# Mutational analysis of a minibinder against CbiE

The target is the CbiE subunit of precorrin-6y C5,15-methyltransferase (decarboxylating) from Bacillota, an enzyme of vitamin B12 biosynthesis.

Target sequence, possibly a single domain: MSSDITLVGIGPGSPDYLLPVARREIEKAQVLVGGREALKTYALKDQDTFPITGKLEKVISYLEQVPSGKKVVVLVSGDPGFYSFLSYLKEKMPSRELKVIPGISAFQVAFARIRSSWHEASLFSLHGRRIENLVSFIEEKLREVPRVAFLTDNHLTPDEVARILLEEGFPGETPLYVLTDLTLPTEKVERMSLEEAARKKEKGNSVVVLGDV

The site is rich in basic residues. One part comprises target R36, the T53–G54–K55 loop and helical K58, with nonpolar surface supplied by L56 and Y88. The other consists of loops bearing H127 to R130 and H155. The 92-residue binder meets this site with three helices.

Starting binder: SRRFRLTKEEYYELEPEHILLYLLVKYGDITSEADLDYAMERTRIIRDILRRHREEGADSDDEEYVYVDEEFEGLLESAEEFIEYFEERRRR

Predicted starting complex, target first:
Amino acid sequence: MSSDITLVGIGPGSPDYLLPVARREIEKAQVLVGGREALKTYALKDQDTFPITGKLEKVISYLEQVPSGKKVVVLVSGDPGFYSFLSYLKEKMPSRELKVIPGISAFQVAFARIRSSWHEASLFSLHGRRIENLVSFIEEKLREVPRVAFLTDNHLTPDEVARILLEEGFPGETPLYVLTDLTLPTEKVERMSLEEAARKKEKGNSVVVLGDV
Amino acid sequence: SRRFRLTKEEYYELEPEHILLYLLVKYGDITSEADLDYAMERTRIIRDILRRHREEGADSDDEEYVYVDEEFEGLLESAEEFIEYFEERRRR
Repeated sequence: MSSDITLVGIGPGSPDYLLPVARREIEKAQVLVGGREALKTYALKDQDTFPITGKLEKVISYLEQVPSGKKVVVLVSGDPGFYSFLSYLKEKMPSRELKVIPGISAFQVAFARIRSSWHEASLFSLHGRRIENLVSFIEEKLREVPRVAFLTDNHLTPDEVARILLEEGFPGETPLYVLTDLTLPTEKVERMSLEEAARKKEKGNSVVVLGDV
Repeated sequence: SRRFRLTKEEYYELEPEHILLYLLVKYGDITSEADLDYAMERTRIIRDILRRHREEGADSDDEEYVYVDEEFEGLLESAEEFIEYFEERRRR
């Protein structure tokens, strides 16, 4: 029997959002793999740890060398289903049985903060992407659903996205939410116009909600 | 002002970005030439920053700056290999 591998979503940031089932899986692990900050936060003294580094093949090599019978937990931010690291593991270790424990997504928190339903919202990420004609992309989604929500990053920040939307013809008085550092002490939840968002520099990871807000 | 050095803070911002770009292109829903062009541009920038630090900034004992160790070399190698992947994909 190969060693167990369990992927565990750790939620949007705060340990308060770590599910009890996720905590139990972490506590049972003999080997913990994850991002550097996740390991710093959750690793116990008696666990072997391995960071996910920029050369992902090293993670696979490490996992293949873990002795049979050891319990391995792989930590992923938020929920494993919104990020393709799960797909990487499935491709590189196709004969391995993977168990997946969900986590609370930043999107779930965002919609809770604005007290809005989200089951029909369109969710996407601008992390590492440049979408041609962002206005058309968003308008097409909003024709079918009442709200869109998306992640921004350090290069395409909420103010840069707002500026692009304004330049591409989106109305300046359009209301939106910019939600930053959700669940962390520096959390901000701000409703503003698109014009206001374009003038307000933001740092950190953000969720933007547009549409019926 | 002539010697480029990459701080640990800057390095730990570049590393997750590279991983995201890699996973997004290989397993995400990037289907447009604009998204692929952007991912390639970002990856080349990351590679060039890492190369420059290796060439110009490697000898410091100053803890503010990232060491050029096996982990650093692994990230650089990954970025270089991914650029080759982009170039092959574009030729198809």

All structures and outcomes here reflect a computational model's view of the interface, not laboratory measurements. Each mutant is built on the incumbent, the best design so far.

## 1. G74D, L75F

With G74D and L75F, predicted affinity falls sharply, and the starting design remains the incumbent. Binder G74 originally grazes target K55 and K58, while L75 rests against target G54. A phenyl ring may crowd that loop, but the mutant cannot be placed reliably, so the cause is uncertain.

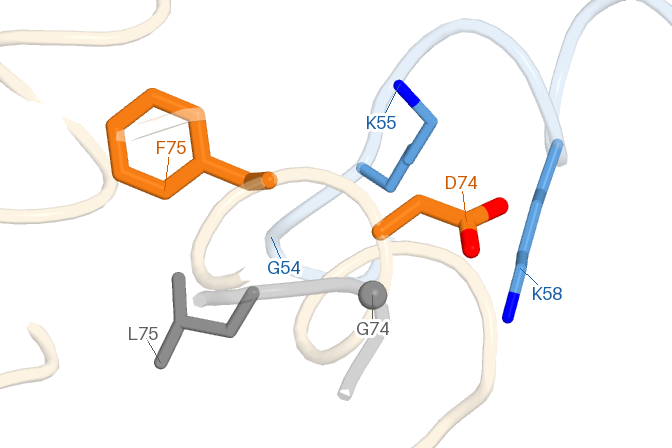
G74D and L75F laid onto the incumbent's pose near target G54, K55 and K58, with old side chains gray, new ones orange and target residues blue. These views use one predicted model apiece and draw its polar contacts as dashes; the text goes by what most predictions agree on, which may be fewer bonds.

## 2. E17D, L23F, E71I

After E17D, L23F and E71I, the binder is predicted to hold the target far more loosely than the incumbent does. No dependable pose emerges. Shortening E17 may break its hydrogen bond to target H155, and enlarging L23 may spoil its fit against target L56 and Y88. Isoleucine cannot reproduce E71's salt bridge to target R36.

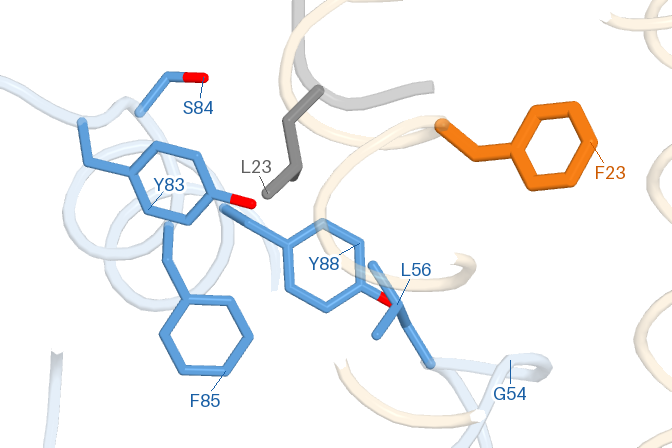
L23F superimposed on the incumbent's pose, near target L56, F85 and Y88.

## 3. I19S, Y27F, E70D

The I19S, Y27F, E70D mutant's affinity is estimated to be far below the incumbent's, and its placement is unresolved. Serine lacks the nonpolar bulk that I19 sets against target G54 and L56. Phenylalanine loses the hydroxyl that bonds to target E91, and aspartate has less reach toward target K58. These effects cannot be separated.

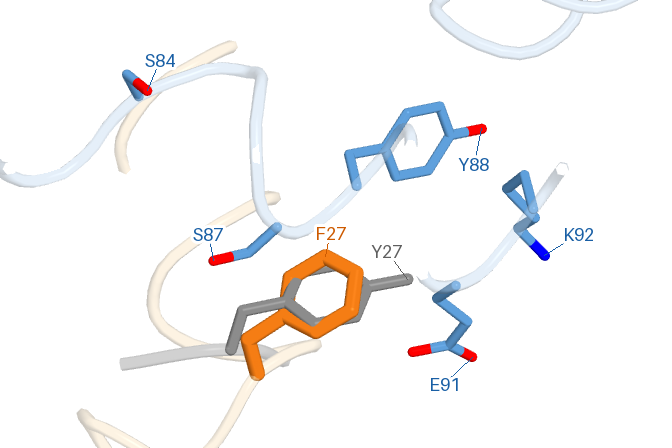
Y27F beside target S87, Y88 and E91.

## 4. E70K, E77M

According to the model, E70K and E77M likely diminish binding greatly. In the incumbent, E70 and E77 form salt bridges with target K58 and K55, respectively. Reversing one charge and removing the other plausibly undermines helix 3's attraction to these lysines, although no reliable structure confirms this.

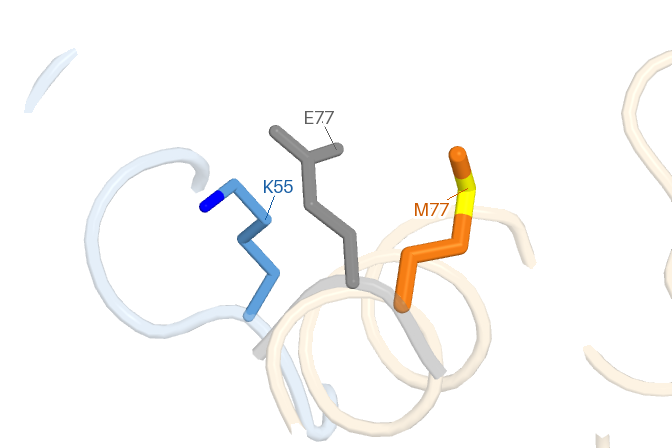
E77M overlaid on the incumbent's pose, beside target K55.

## 5. L23Y, G28H

When the binder is modified through L23Y and G28H, its computed affinity drops steeply. Tyrosine may be too large for the space L23 occupies against target L56 and Y88. Binder G28 has no persistent target contact, but its loop may need glycine's flexibility. The mutant's pose is too uncertain to decide between these explanations.

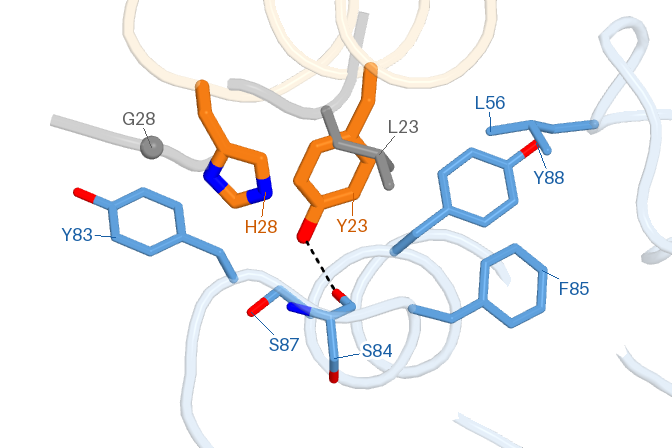
L23Y and G28H with target L56, F85 and Y88.

## 6. L20D, E70Y

After L20D and E70Y, the modelled grip is much looser than the incumbent's, with no settled binding arrangement. Aspartate introduces a charge where L20 lies against target H127, which could be costly if shielded from water. Tyrosine gives up the ionic pairing with target K58. The starting design still stands.

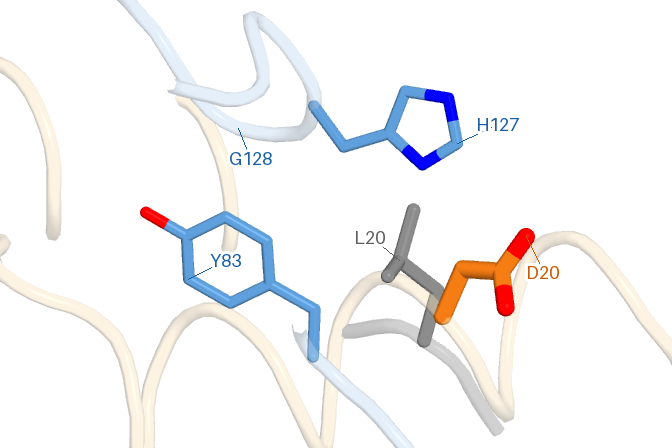
L20D near target Y83, H127 and G128.

## 7. P16D, S60D, G74D

The P16D, S60D, G74D mutant has a higher estimated affinity and becomes the incumbent. Where glycine only brushed target K55 and K58, binder D74 lies against both and forms a salt bridge with K58. Binder positions 16 and 60 make no lasting target contact before or after. D74 is thus the likeliest contributor, though it is not tested alone. Its presence here also casts suspicion on L75F in mutant 1.

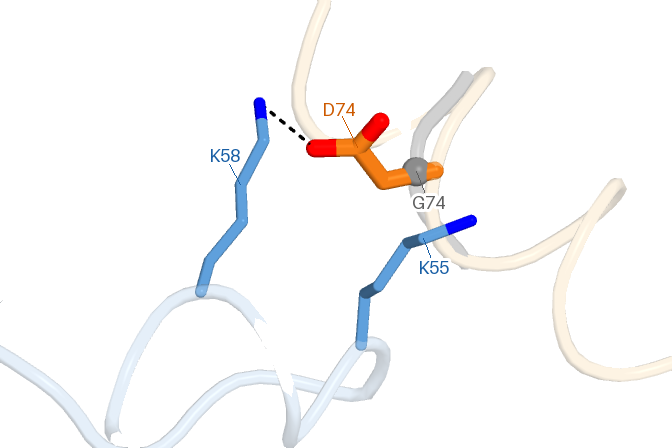
G74D beside target K55 and K58.

## 8. L20N, R44Y

The model indicates that L20N and R44Y likely enhance binding, and both are carried forward. Binder N20 touches target H127 as leucine did, so this position does not require a hydrophobic residue. Position 44 makes no steady contact in either form. Nearby, binder L23 picks up target F85, L24 shifts from target Y83 and H127 to G128, and Y22 loses target Y88. These exchanges do not clearly explain the gain.

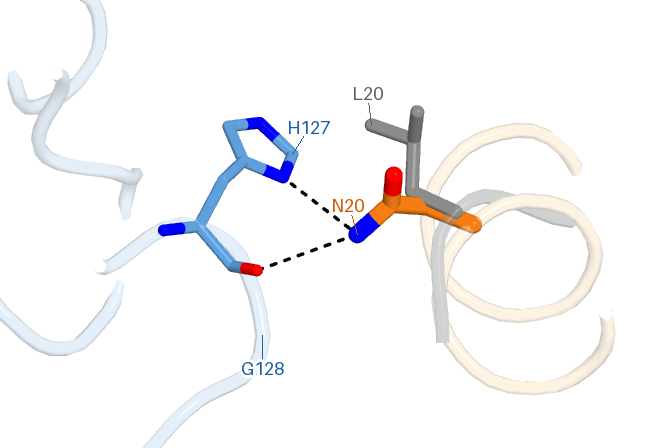
L20N beside target H127 and G128.

## 9. E15L, E77F

With E15L and E77F, predicted affinity falls, and the incumbent is kept. Binder L15 still touches target T53 but loses glutamate's salt bridge to R36 and hydrogen bond to the G54 backbone. Binder F77 leans on target K55 without pairing with its charge, and binder I19 loses target T53 and G54. Nonpolar contact appears to be a poor substitute for these polar interactions.

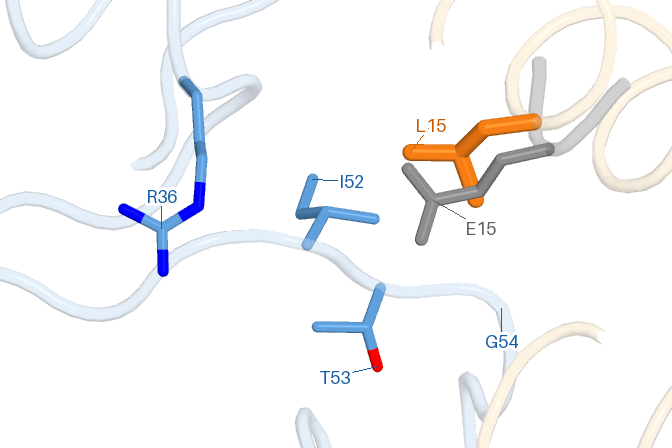
E15L near target R36, T53 and G54.

## 10. I19G, E70N, E77D

After I19G, E70N and E77D, the binder is expected to hold on far more weakly than the incumbent. Glycine removes the side chain covering target T53, G54 and L56. Asparagine neutralizes a partner of target K58, and aspartate shortens a partner of target K55. Without a trustworthy pose, any of these could be responsible.

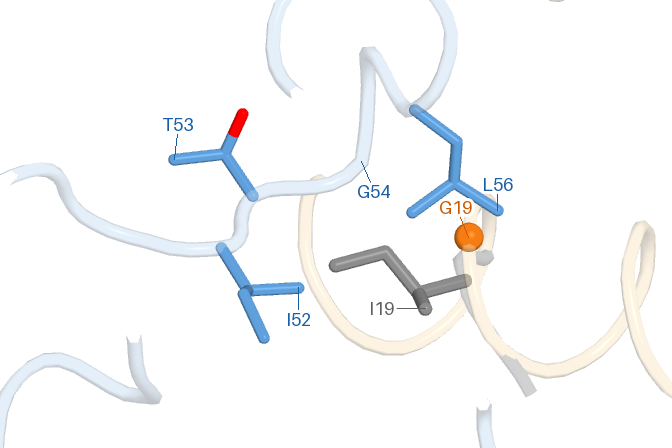
I19G near target T53, G54 and L56.

## 11. Y27V, I30E

The Y27V, I30E mutant's affinity is estimated to exceed that of the incumbent, which it replaces. Binder V27 keeps tyrosine's contacts with target Y88 and E91 and adds S87, suggesting that a compact side chain suits this helical surface. Binder E30 only skims target R129, against which isoleucine rested, so a new salt bridge there is not evident. Elsewhere, binder Y22 regains target Y88, and E81 pairs with target K55.

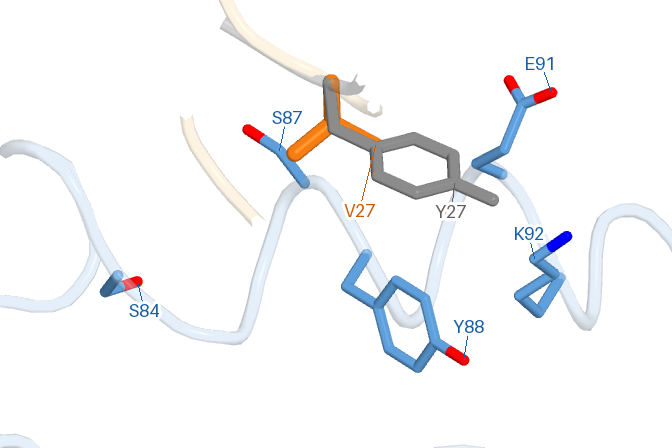
Y27V with target S87, Y88 and E91.

## 12. Y22A, R42Y

By the model's account, Y22A and R42Y likely weaken binding severely, and neither is kept. Binder A22 still reaches target L56 but loses tyrosine's contact with Y88 and hydrogen bond to E57. Binder Y42 stays against target H155 without arginine's hydrogen bond. Binder E15 also releases target T53 and G54, suggesting that the disruption spreads beyond the mutated positions.

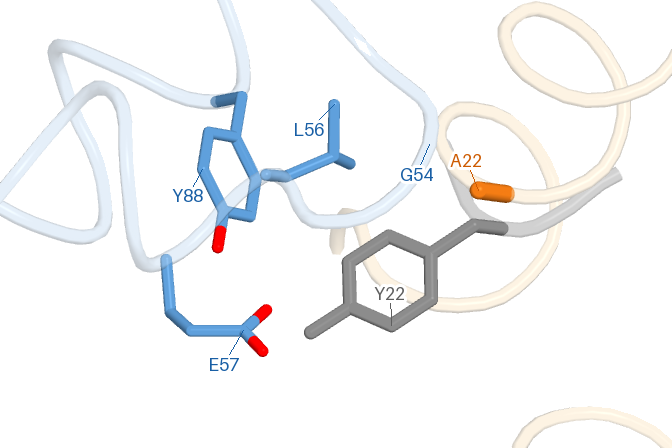
Y22A near target L56, E57 and Y88.

## 13. Y11L, L24Q

With Y11L and L24Q, predicted affinity holds about steady, and the incumbent stays. Binder position 11 loses a marginal contact with target R36. Binder Q24 preserves leucine's contact with target R129 and adds G128. Both positions seem tolerant, perhaps because the first is peripheral and the second faces a polar loop.

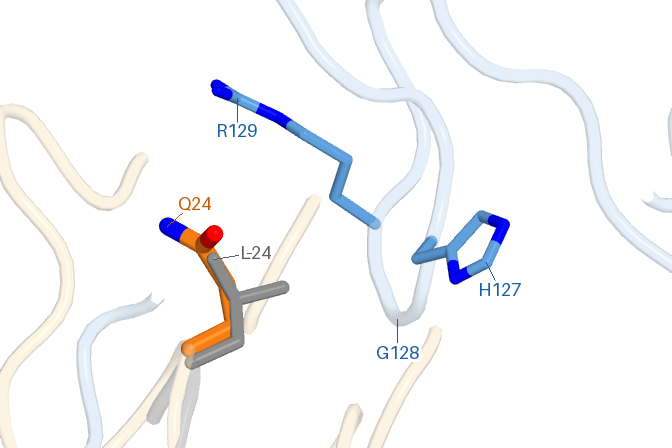
L24Q beside target H127, G128 and R129.

## 14. N20Q, V27Y

After N20Q and V27Y, the binder is predicted to hold on more loosely than the incumbent. Binder Q20 makes fuller contact with target H127, while Y27 exchanges contact with target S87 for a hydrogen bond to K92. Binder Y22 loses target Y88, and E81 loses its salt bridge to target K55. This reverses gains seen in mutant 11 and supports valine at position 27, although N20Q may contribute.

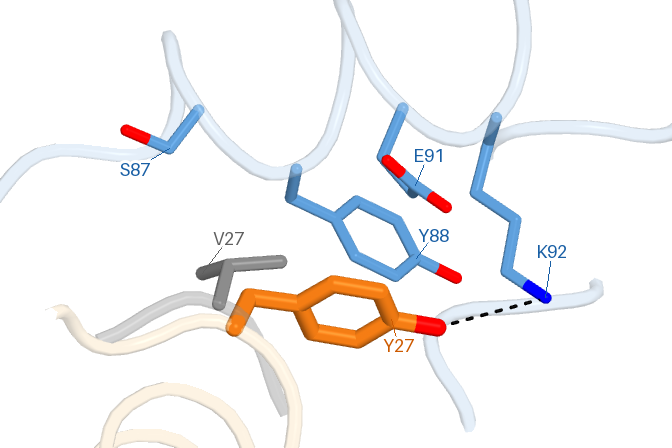
V27Y near target S87, Y88, E91 and K92.

## 15. I19Q, L23Y, S78D

The I19Q, L23Y, S78D mutant's estimated affinity is far lower than the incumbent's, and the model finds no convincing placement. Both aliphatic side chains against target L56 become larger or more polar. Aspartate is also poorly suited to replace S78 if serine donates the hydrogen bond to the target G54 backbone. Each change is a plausible liability.

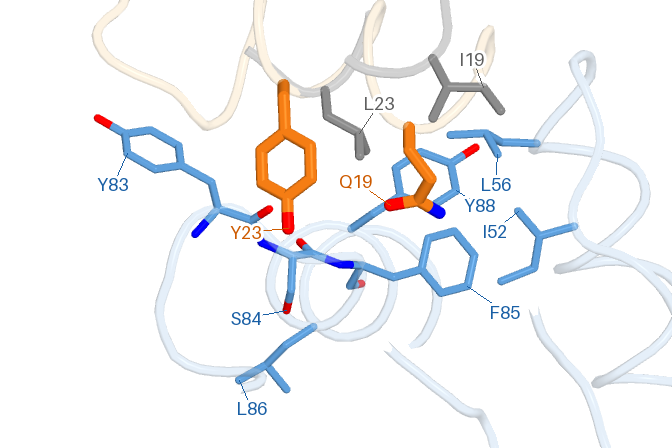
I19Q and L23Y laid onto the incumbent's pose, near target L56, F85 and Y88.

## Final design and interface requirements

The best design is mutant 11, which carries P16D, L20N, Y27V, I30E, R44Y, S60D and G74D. It is predicted to bind far better than the starting design, with a confidently modelled interface.

Final binder: SRRFRLTKEEYYELEDEHINLYLLVKVGDETSEADLDYAMERTYIIRDILRRHREEGADDDDEEYVYVDEEFEDLLESAEEFIEYFEERRRR

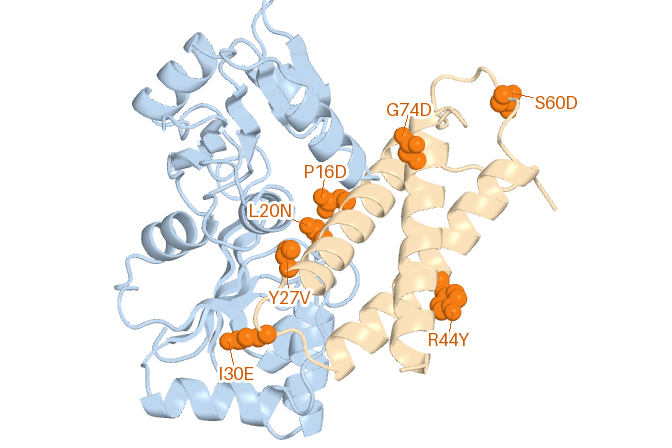
The final complex, with the target pale blue, the binder pale orange and side chains that differ from the start shown as orange spheres.

The predictions favor acidic side chains facing the target's basic ones: binder E15 and E71 at R36, E70 and D74 at K58, E77 and E81 at K55, and D35 at R129. Around target L56 and Y88, they favor aliphatic I19 and L23, aromatic Y22 and compact V27 on the binder. Hydrogen bonds complete the interface, joining binder E15 and S78 to the target G54 backbone, E17 and R42 to target H155, and Y38 to target R130. Binder positions 20 and 24 accept asparagine and glutamine, respectively.

The predictions disfavor removing the binder's negative charge at 15, 70 or 77, placing small or polar residues at 19, and introducing aromatic rings at 23. Truncating Y22 or replacing R42, L75 or S78 also looks risky. Because every mutant combines changes, these preferences for individual positions remain inferences.